# Editing a minibinder against a rhodanese-like protein

The surface covered by this binder was mostly helical, with a hydrophobic patch of leucines and methionine beside a helix bearing arginine and glutamates. It belongs to a rhodanese-like domain-containing protein from Culicoidibacter larvae. Every structure and binding outcome described here was predicted by computation, not measured.

Target sequence: MTIQDVLRHIESASTNDAELIDVREKDEFEAGHVPGSRNVPLMGVLLNPDNFFDKAKTYYLICESGGRSLCGAEHLHELGFQVINVLGGMEAYWNYIGKRSQA

Starting binder, 80 residues: SLKERVKELKRKLKKEKDPIDRGVILMQLHRAYYYPEEPKKYKKLSKKYLNKHIKTFSEALGVDKEELREAILKARKAKQ

Predicted structure:
């Protein structure tokens, strides 16, 4: 699923129906992230998924370029969670936003 | 094909310097050789890359190797 499609979905949906999860490390998240996303670093996804996720909700996973989030998404999918990997990650997000606010 | 996928992943691994991203590629190599229906055919290669993944993530993120191994195996059993 592309970042553009995910952003449209999030803008139209409540956080109770779907949620954007940033699996990058805390310092990466604090340096800049998609507004409204929740930080759950990849190790939390892999080691303690029931602490962060509900099988009744849909989660979009994002990382910097798509590799870490794919790893997390595959893991959660095997466990029975509803997950979708965001293609191109934060790189795709910044490129999309940068078209409108390029300095 | 498997050969093309593995070749691509090994090329990415050679260039990747970030320990976490290297660990991700090692998991992808493990999964490329993970065939439950043909377990003996690629068992050594599958195990090799799983062990490399676990070592790499454990060192990069300060997590216990056995805890990570158990989390991975639990997900595999759930995926029937």
């Amino acid at each position: 699923m592309t970042i553009q499609d995910v952003l449209r979905h999030i803008e139209s949906a409540s956080t109770n129906d779907a949620e954007l999860i940033d699996v990058r490390e805390k310092d990466e998240f604090e340096a800049g992230h998609v507004p409204g996303s929740r930080n759950v670093p990849l190790m939390g996804v892999l080691l303690n998924p029931d602490n962060f996720f509900d099988k009744a909700k849909t989660y979009y996973l994002i990382c910097e370029s798509g590799g870490r989030s794919l790893c997390g998404a595959e893991h959660l999918h095997e466990l029975g969670f509803q997950v979708i990997n965001v293609l191109g990650g934060m790189e795709a997000y910044w490129n999309y936003i940068g078209k409108r606010s390029q300095a | 094909s498997l050969k093309e996928r593995v070749k691509e992943l090994k090329r990415k691994l050679k260039k990747e310097k970030d320990p976490i991203d290297r660990g991700v590629i090692l998991m992808q190599l493990h999964r490329a050789y993970y065939y439950p229906e043909e377990p003996k055919k690629y068992k050594k290669l599958s195990k090799k890359y799983l062990n490399k993944h676990i070592k790499t993530f454990s060192e990069a993120l300060g997590v216990d190797k056995e805890e990570l191994r158990e989390a991975i195996l639990k997900a595999r059993k759930a995926k029937q």

Initially, binder helix 2 lay against target G67, R68, E74 and E78. Helix 3, the following loop and early helix 4 covered target L42, M43, L46 and L47, while the end of helix 4 met target E78 and L79. Each step edited the working design, meaning the best so far, and was judged against it.

## Step 1: L to V at position 61

Binder L61, in helix 3, grazed target E25 and M43. I'd call valine neutral for predicted binding, and the working design stayed unchanged. V61 packed against target M43, with no evident benefit.

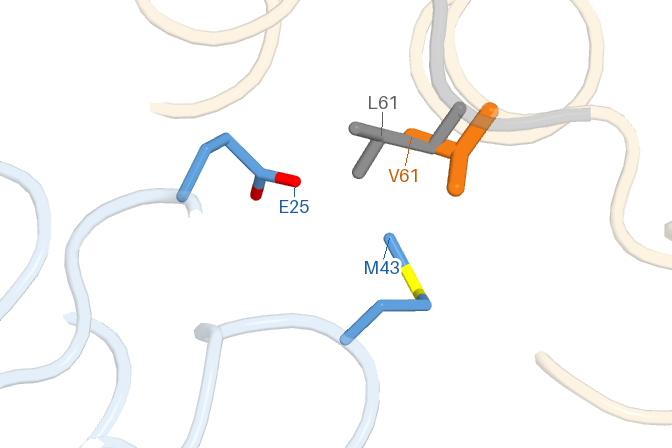
L to V at position 61 near target E25 and M43, with the old side chain gray, the new one orange and target residues blue. Throughout, dashed lines are the polar contacts of just the one model drawn; the discussion ignores those that don't recur across predictions.

## Step 2: V to L at position 63

Binder V63, in the loop, rested on target M43 and L47. According to the structural model, leucine decreased binding, so it was dropped. L63 kept only the M43 contact, suggesting that compact valine fitted this spot better.

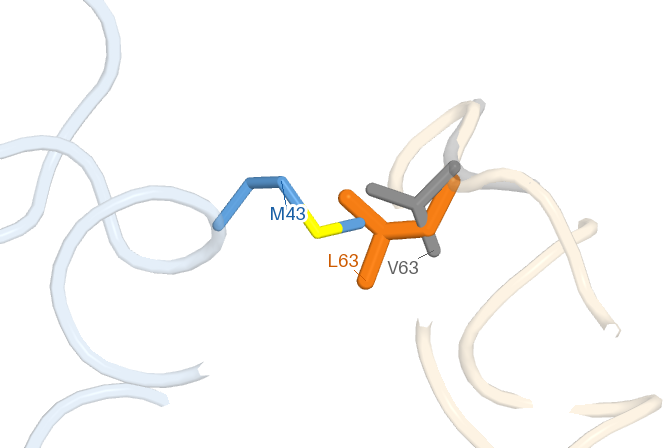
V to L at position 63 near target M43, with the old binder laid onto the new pose.

## Step 3: A to H at position 75

Binder A75, in helix 4, packed against target L79. With histidine there, the binder was predicted to bind far more loosely, and alanine stayed. No reliable pose emerged, perhaps because the ring needed more room than the site offered.

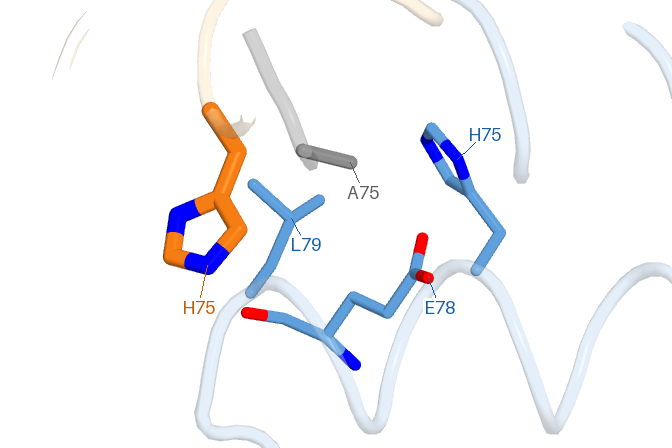
A to H at position 75, overlaid on the earlier pose, with target H75, E78 and L79.

## Step 4: L to D at position 61

Binder L61 still only brushed target E25 and M43. Aspartate was predicted to benefit binding and entered the working design. D61 packed against target M43 but sat near the similarly negative E25. Valine had reached M43 without helping, so the contacts did not explain this gain.

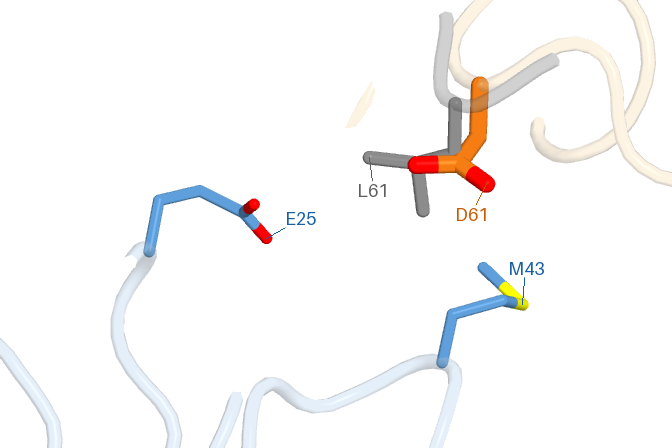
L to D at position 61 near target E25 and M43.

## Step 5: Q to R at position 28

Binder Q28, in helix 2, had a faint contact with target L70. Honestly, the arginine mutant looked like a step backward in the model, and it was set aside. R28 formed a salt bridge with target E74, but binder V63 lost target L47, possibly outweighing the new attraction.

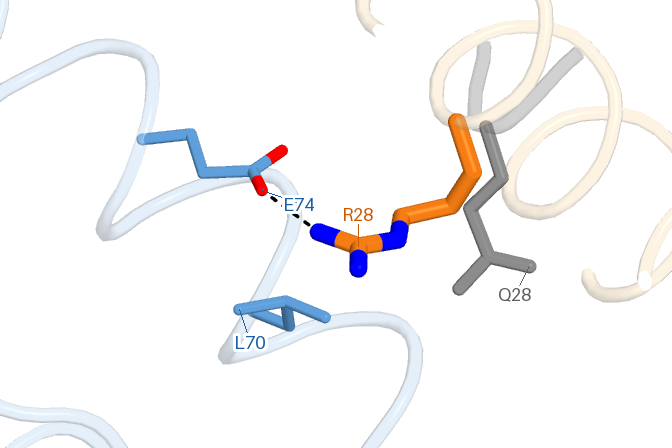
Q to R at position 28 near target L70 and E74.

## Step 6: D to T at position 21 and R to E at position 76

Binder D21, in helix 2, grazed target R68, while binder R76, in helix 4, formed a salt bridge with target E78. I'd call the pair a heavy loser for predicted binding, and neither was kept. The variant had no trustworthy pose. Repulsion between binder E76 and target E78 was plausible, but the edits' effects could not be separated.

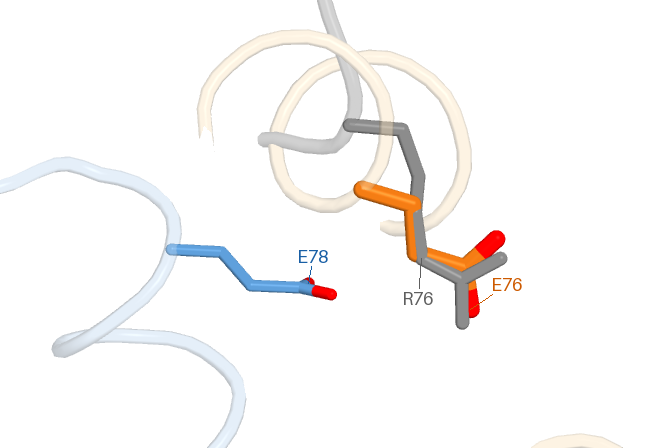
R to E at position 76, overlaid on the earlier pose, with target E78.

## Step 7: F to Y at position 57

Binder F57, in helix 3, nestled against target L42, M43, L46 and C71. According to the model, tyrosine sharply decreased binding, so phenylalanine remained. The variant could not be placed with confidence. Its added hydroxyl probably suited this nonpolar patch poorly, since burying a polar group without a partner is costly.

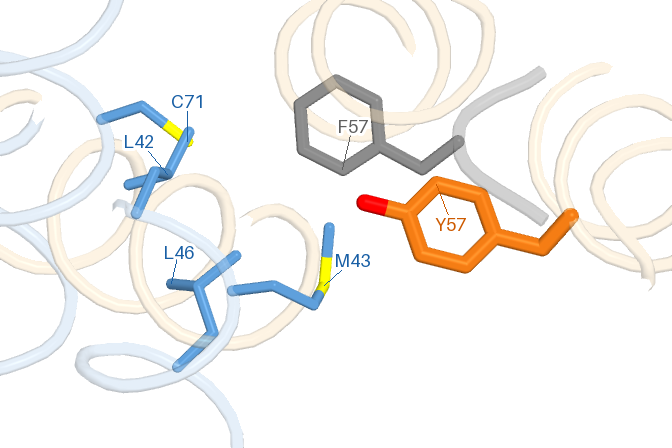
F to Y at position 57, overlaid on the earlier pose, with target L42, M43, L46 and C71.

## Step 8: H to T at position 53

Binder H53, in helix 3, had no lasting contact with the target. Once threonine replaced it, the binder was predicted to bind more tightly, and this became the working design.

T53 made no consistent contact either. However, binder D21 gained a salt bridge with target R68, and binder V24 and M27 reached target C71, while binder F57 lost target L42 and L46. The edit probably acted indirectly, shifting how the helices sat.

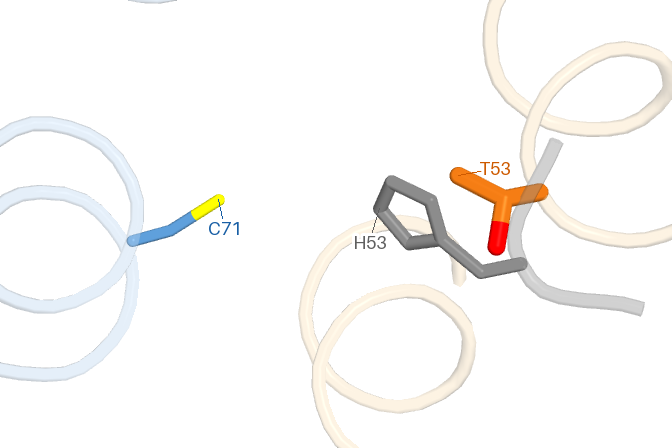
H to T at position 53, with target C71.

## Step 9: Q to R at position 28, alongside T53

Binder Q28 again just skimmed target L70. This time arginine was predicted to be neutral for binding, and it was not adopted. R28 again paired with target E74. The bridge helped in neither background, perhaps because binder R31 already engaged that glutamate.

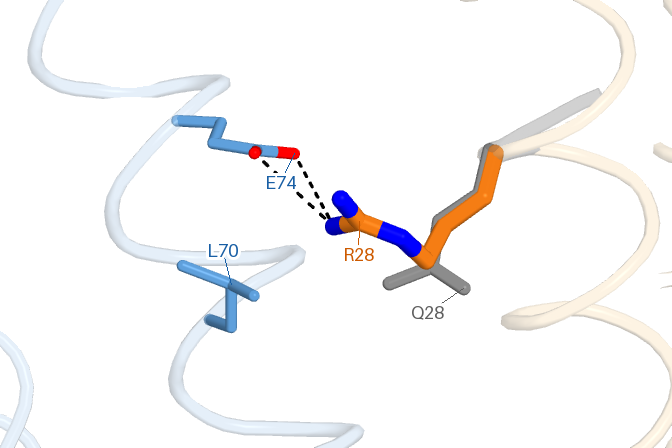
Q to R at position 28 beside target L70 and E74.

## Step 10: L to F at position 68

Binder L68, in helix 4, lay on target L46 and L47. Honestly, the phenylalanine mutant looked like a setback in the prediction, and leucine stayed. F68 added target M43, and binder F57 regained target L46, but binder V63 lost target M43 and binder E67 lost target L47. The ring may have crowded out its neighbors.

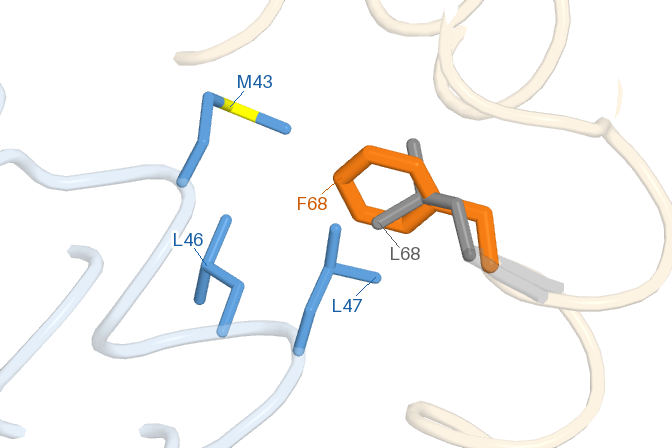
L to F at position 68 near target M43, L46 and L47.

## Step 11: P to S at position 36 and D to V at position 61

Binder P36, in a loop, had no regular target contact, and binder D61 touched target M43 close to the negative E25. I'd call this pair a winner for predicted binding, and both joined the working design.

S36 likewise made no regular contact, while V61 kept target M43 without the charge conflict. Binder I20 reached target E25, and binder Y35 packed against and hydrogen-bonded to target E78. Less repulsion or a more flexible loop could have contributed, but neither edit could be credited alone.

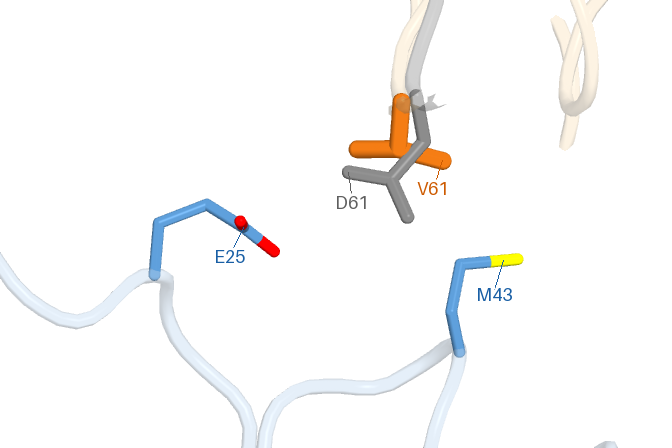
D to V at position 61 near target E25 and M43.

## Step 12: V to I at position 24

Binder V24, in helix 2, sat against target R68 and C71. According to the model, isoleucine weakened binding, so it was discarded. I24 additionally touched target L42 and G67, but binder D21 lost its bridge to target R68, binder M27 lost target C71, and binder F57 lost its recovered contact with target L42. The extra bulk probably disturbed a close fit.

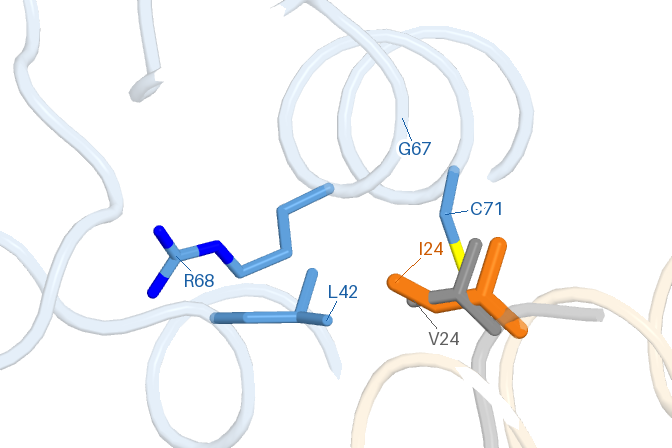
V to I at position 24 near target L42, G67, R68 and C71.

## Step 13: R to N at position 76

Binder R76 formed a salt bridge with target E78. With asparagine in place, the binder was expected to bind more loosely, so arginine was retained. N76 hardly reached that glutamate, and binder A75 traded target E78 for target H75. Arginine's length and charge both seemed useful here.

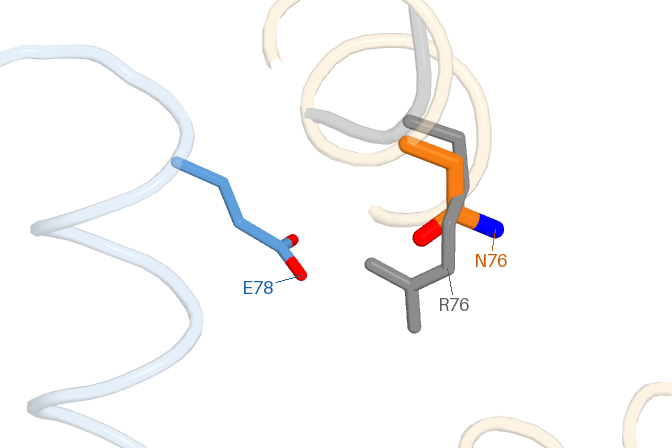
R to N at position 76 near target E78.

## Step 14: M to Y at position 27

Binder M27, in helix 2, leaned on target C71. Tyrosine was predicted to be detrimental to binding and was left out. Y27 kept that contact and hydrogen-bonded to target H75, but binder F57 lost target L42 and binder A75 lost target E78. Flexible methionine probably fitted more easily than a rigid ring.

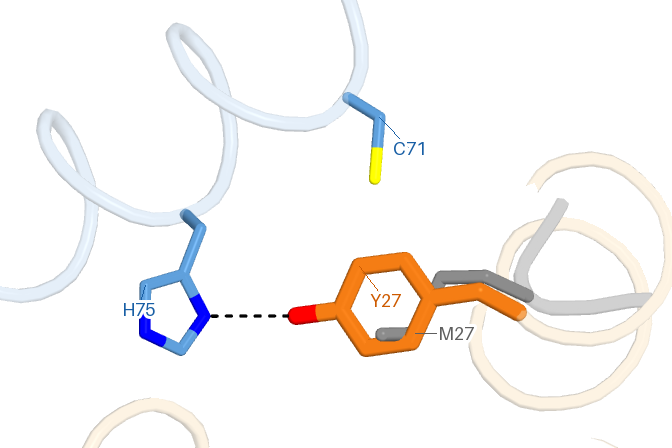
M to Y at position 27 near target C71 and H75.

## Step 15: I to K at position 20

Binder I20, in helix 2, packed against target E25 and R68. Honestly, the lysine mutant looked worse in the model, and isoleucine stayed. K20 touched target E25 without forming a salt bridge and lost R68, whose positive charge may have repelled it.

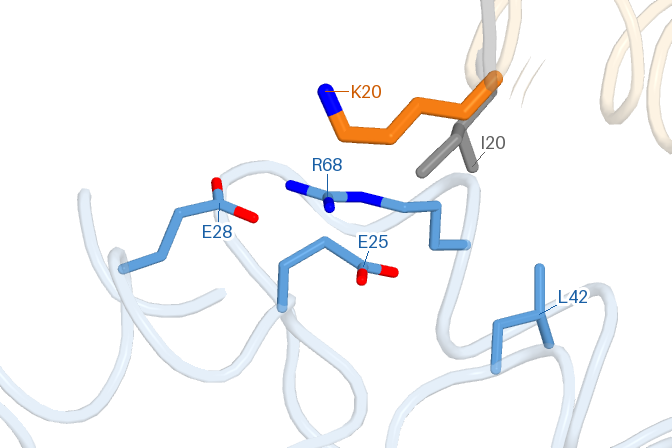
I to K at position 20 near target E25, E28, L42 and R68.

## Step 16: A to I at position 71 and A to S at position 75

In helix 4, binder A71 touched target L47, and binder A75 touched target E78 and L79. I'd call the combination a major loser for predicted binding, and it was rejected.

I71 kept target L47, while S75 kept target L79 and hydrogen-bonded to E78. Binder F57 gained target L46 but lost L42, binder I20 lost target R68, and binder Y35 lost its packing on target E78. Either larger side chain might have shifted the binder.

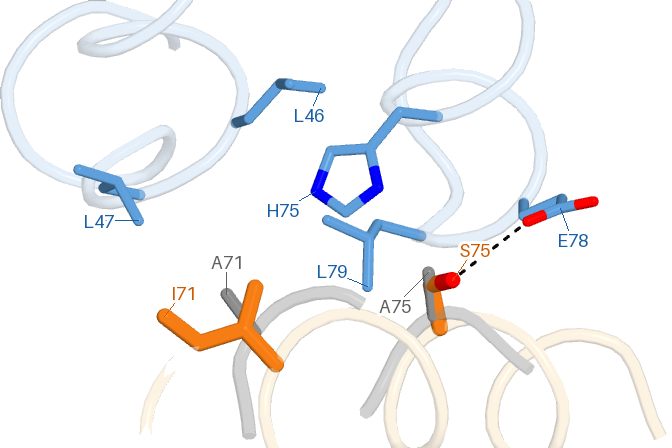
A to I at position 71 and A to S at position 75 near target L46, L47, H75, E78 and L79.

## The final design

The best design came from step 11. Relative to the start, it carried P to S at position 36, H to T at position 53 and L to V at position 61. Its predicted binding was far better, with a confidently modelled interface.

Final sequence: SLKERVKELKRKLKKEKDPIDRGVILMQLHRAYYYSEEPKKYKKLSKKYLNKTIKTFSEAVGVDKEELREAILKARKAKQ

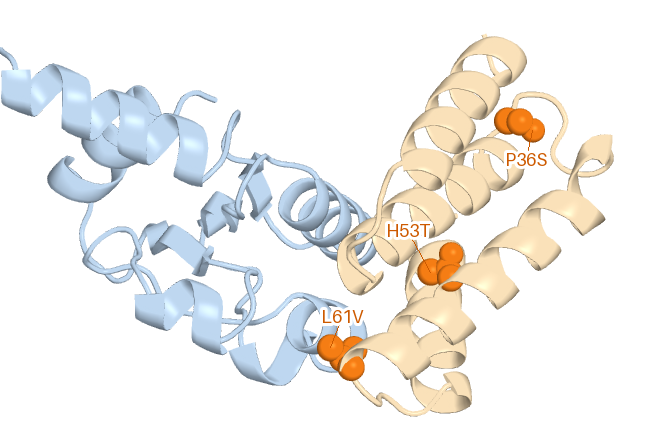
The final complex, with the target pale blue, the binder pale orange and side chains differing from the start as orange spheres.

## What this target wants from a binder

Over target L42, M43, L46 and L47, the predictions favored closely fitted nonpolar side chains: binder F57, V63 and L68, accompanied by V61 and A71. Along helix 2, they favored branched I20 and V24 against target R68 and flexible M27 against target C71. Small A75 suited target L79.

Complementary charges completed the modelled interface. Binder D21 paired with target R68, binder R31 with target E74 and E78, and binder R76 with target E78, which also hydrogen-bonded to binder Y35. Away from direct contact, threonine was preferred to histidine at binder position 53.

The predictions argued against extra bulk at binder positions 24, 27, 63, 68 and 75, a hydroxyl on the ring at 57, lysine at 20, and giving up arginine at 76. A new hydrogen bond or salt bridge was a poor trade when existing packing was lost.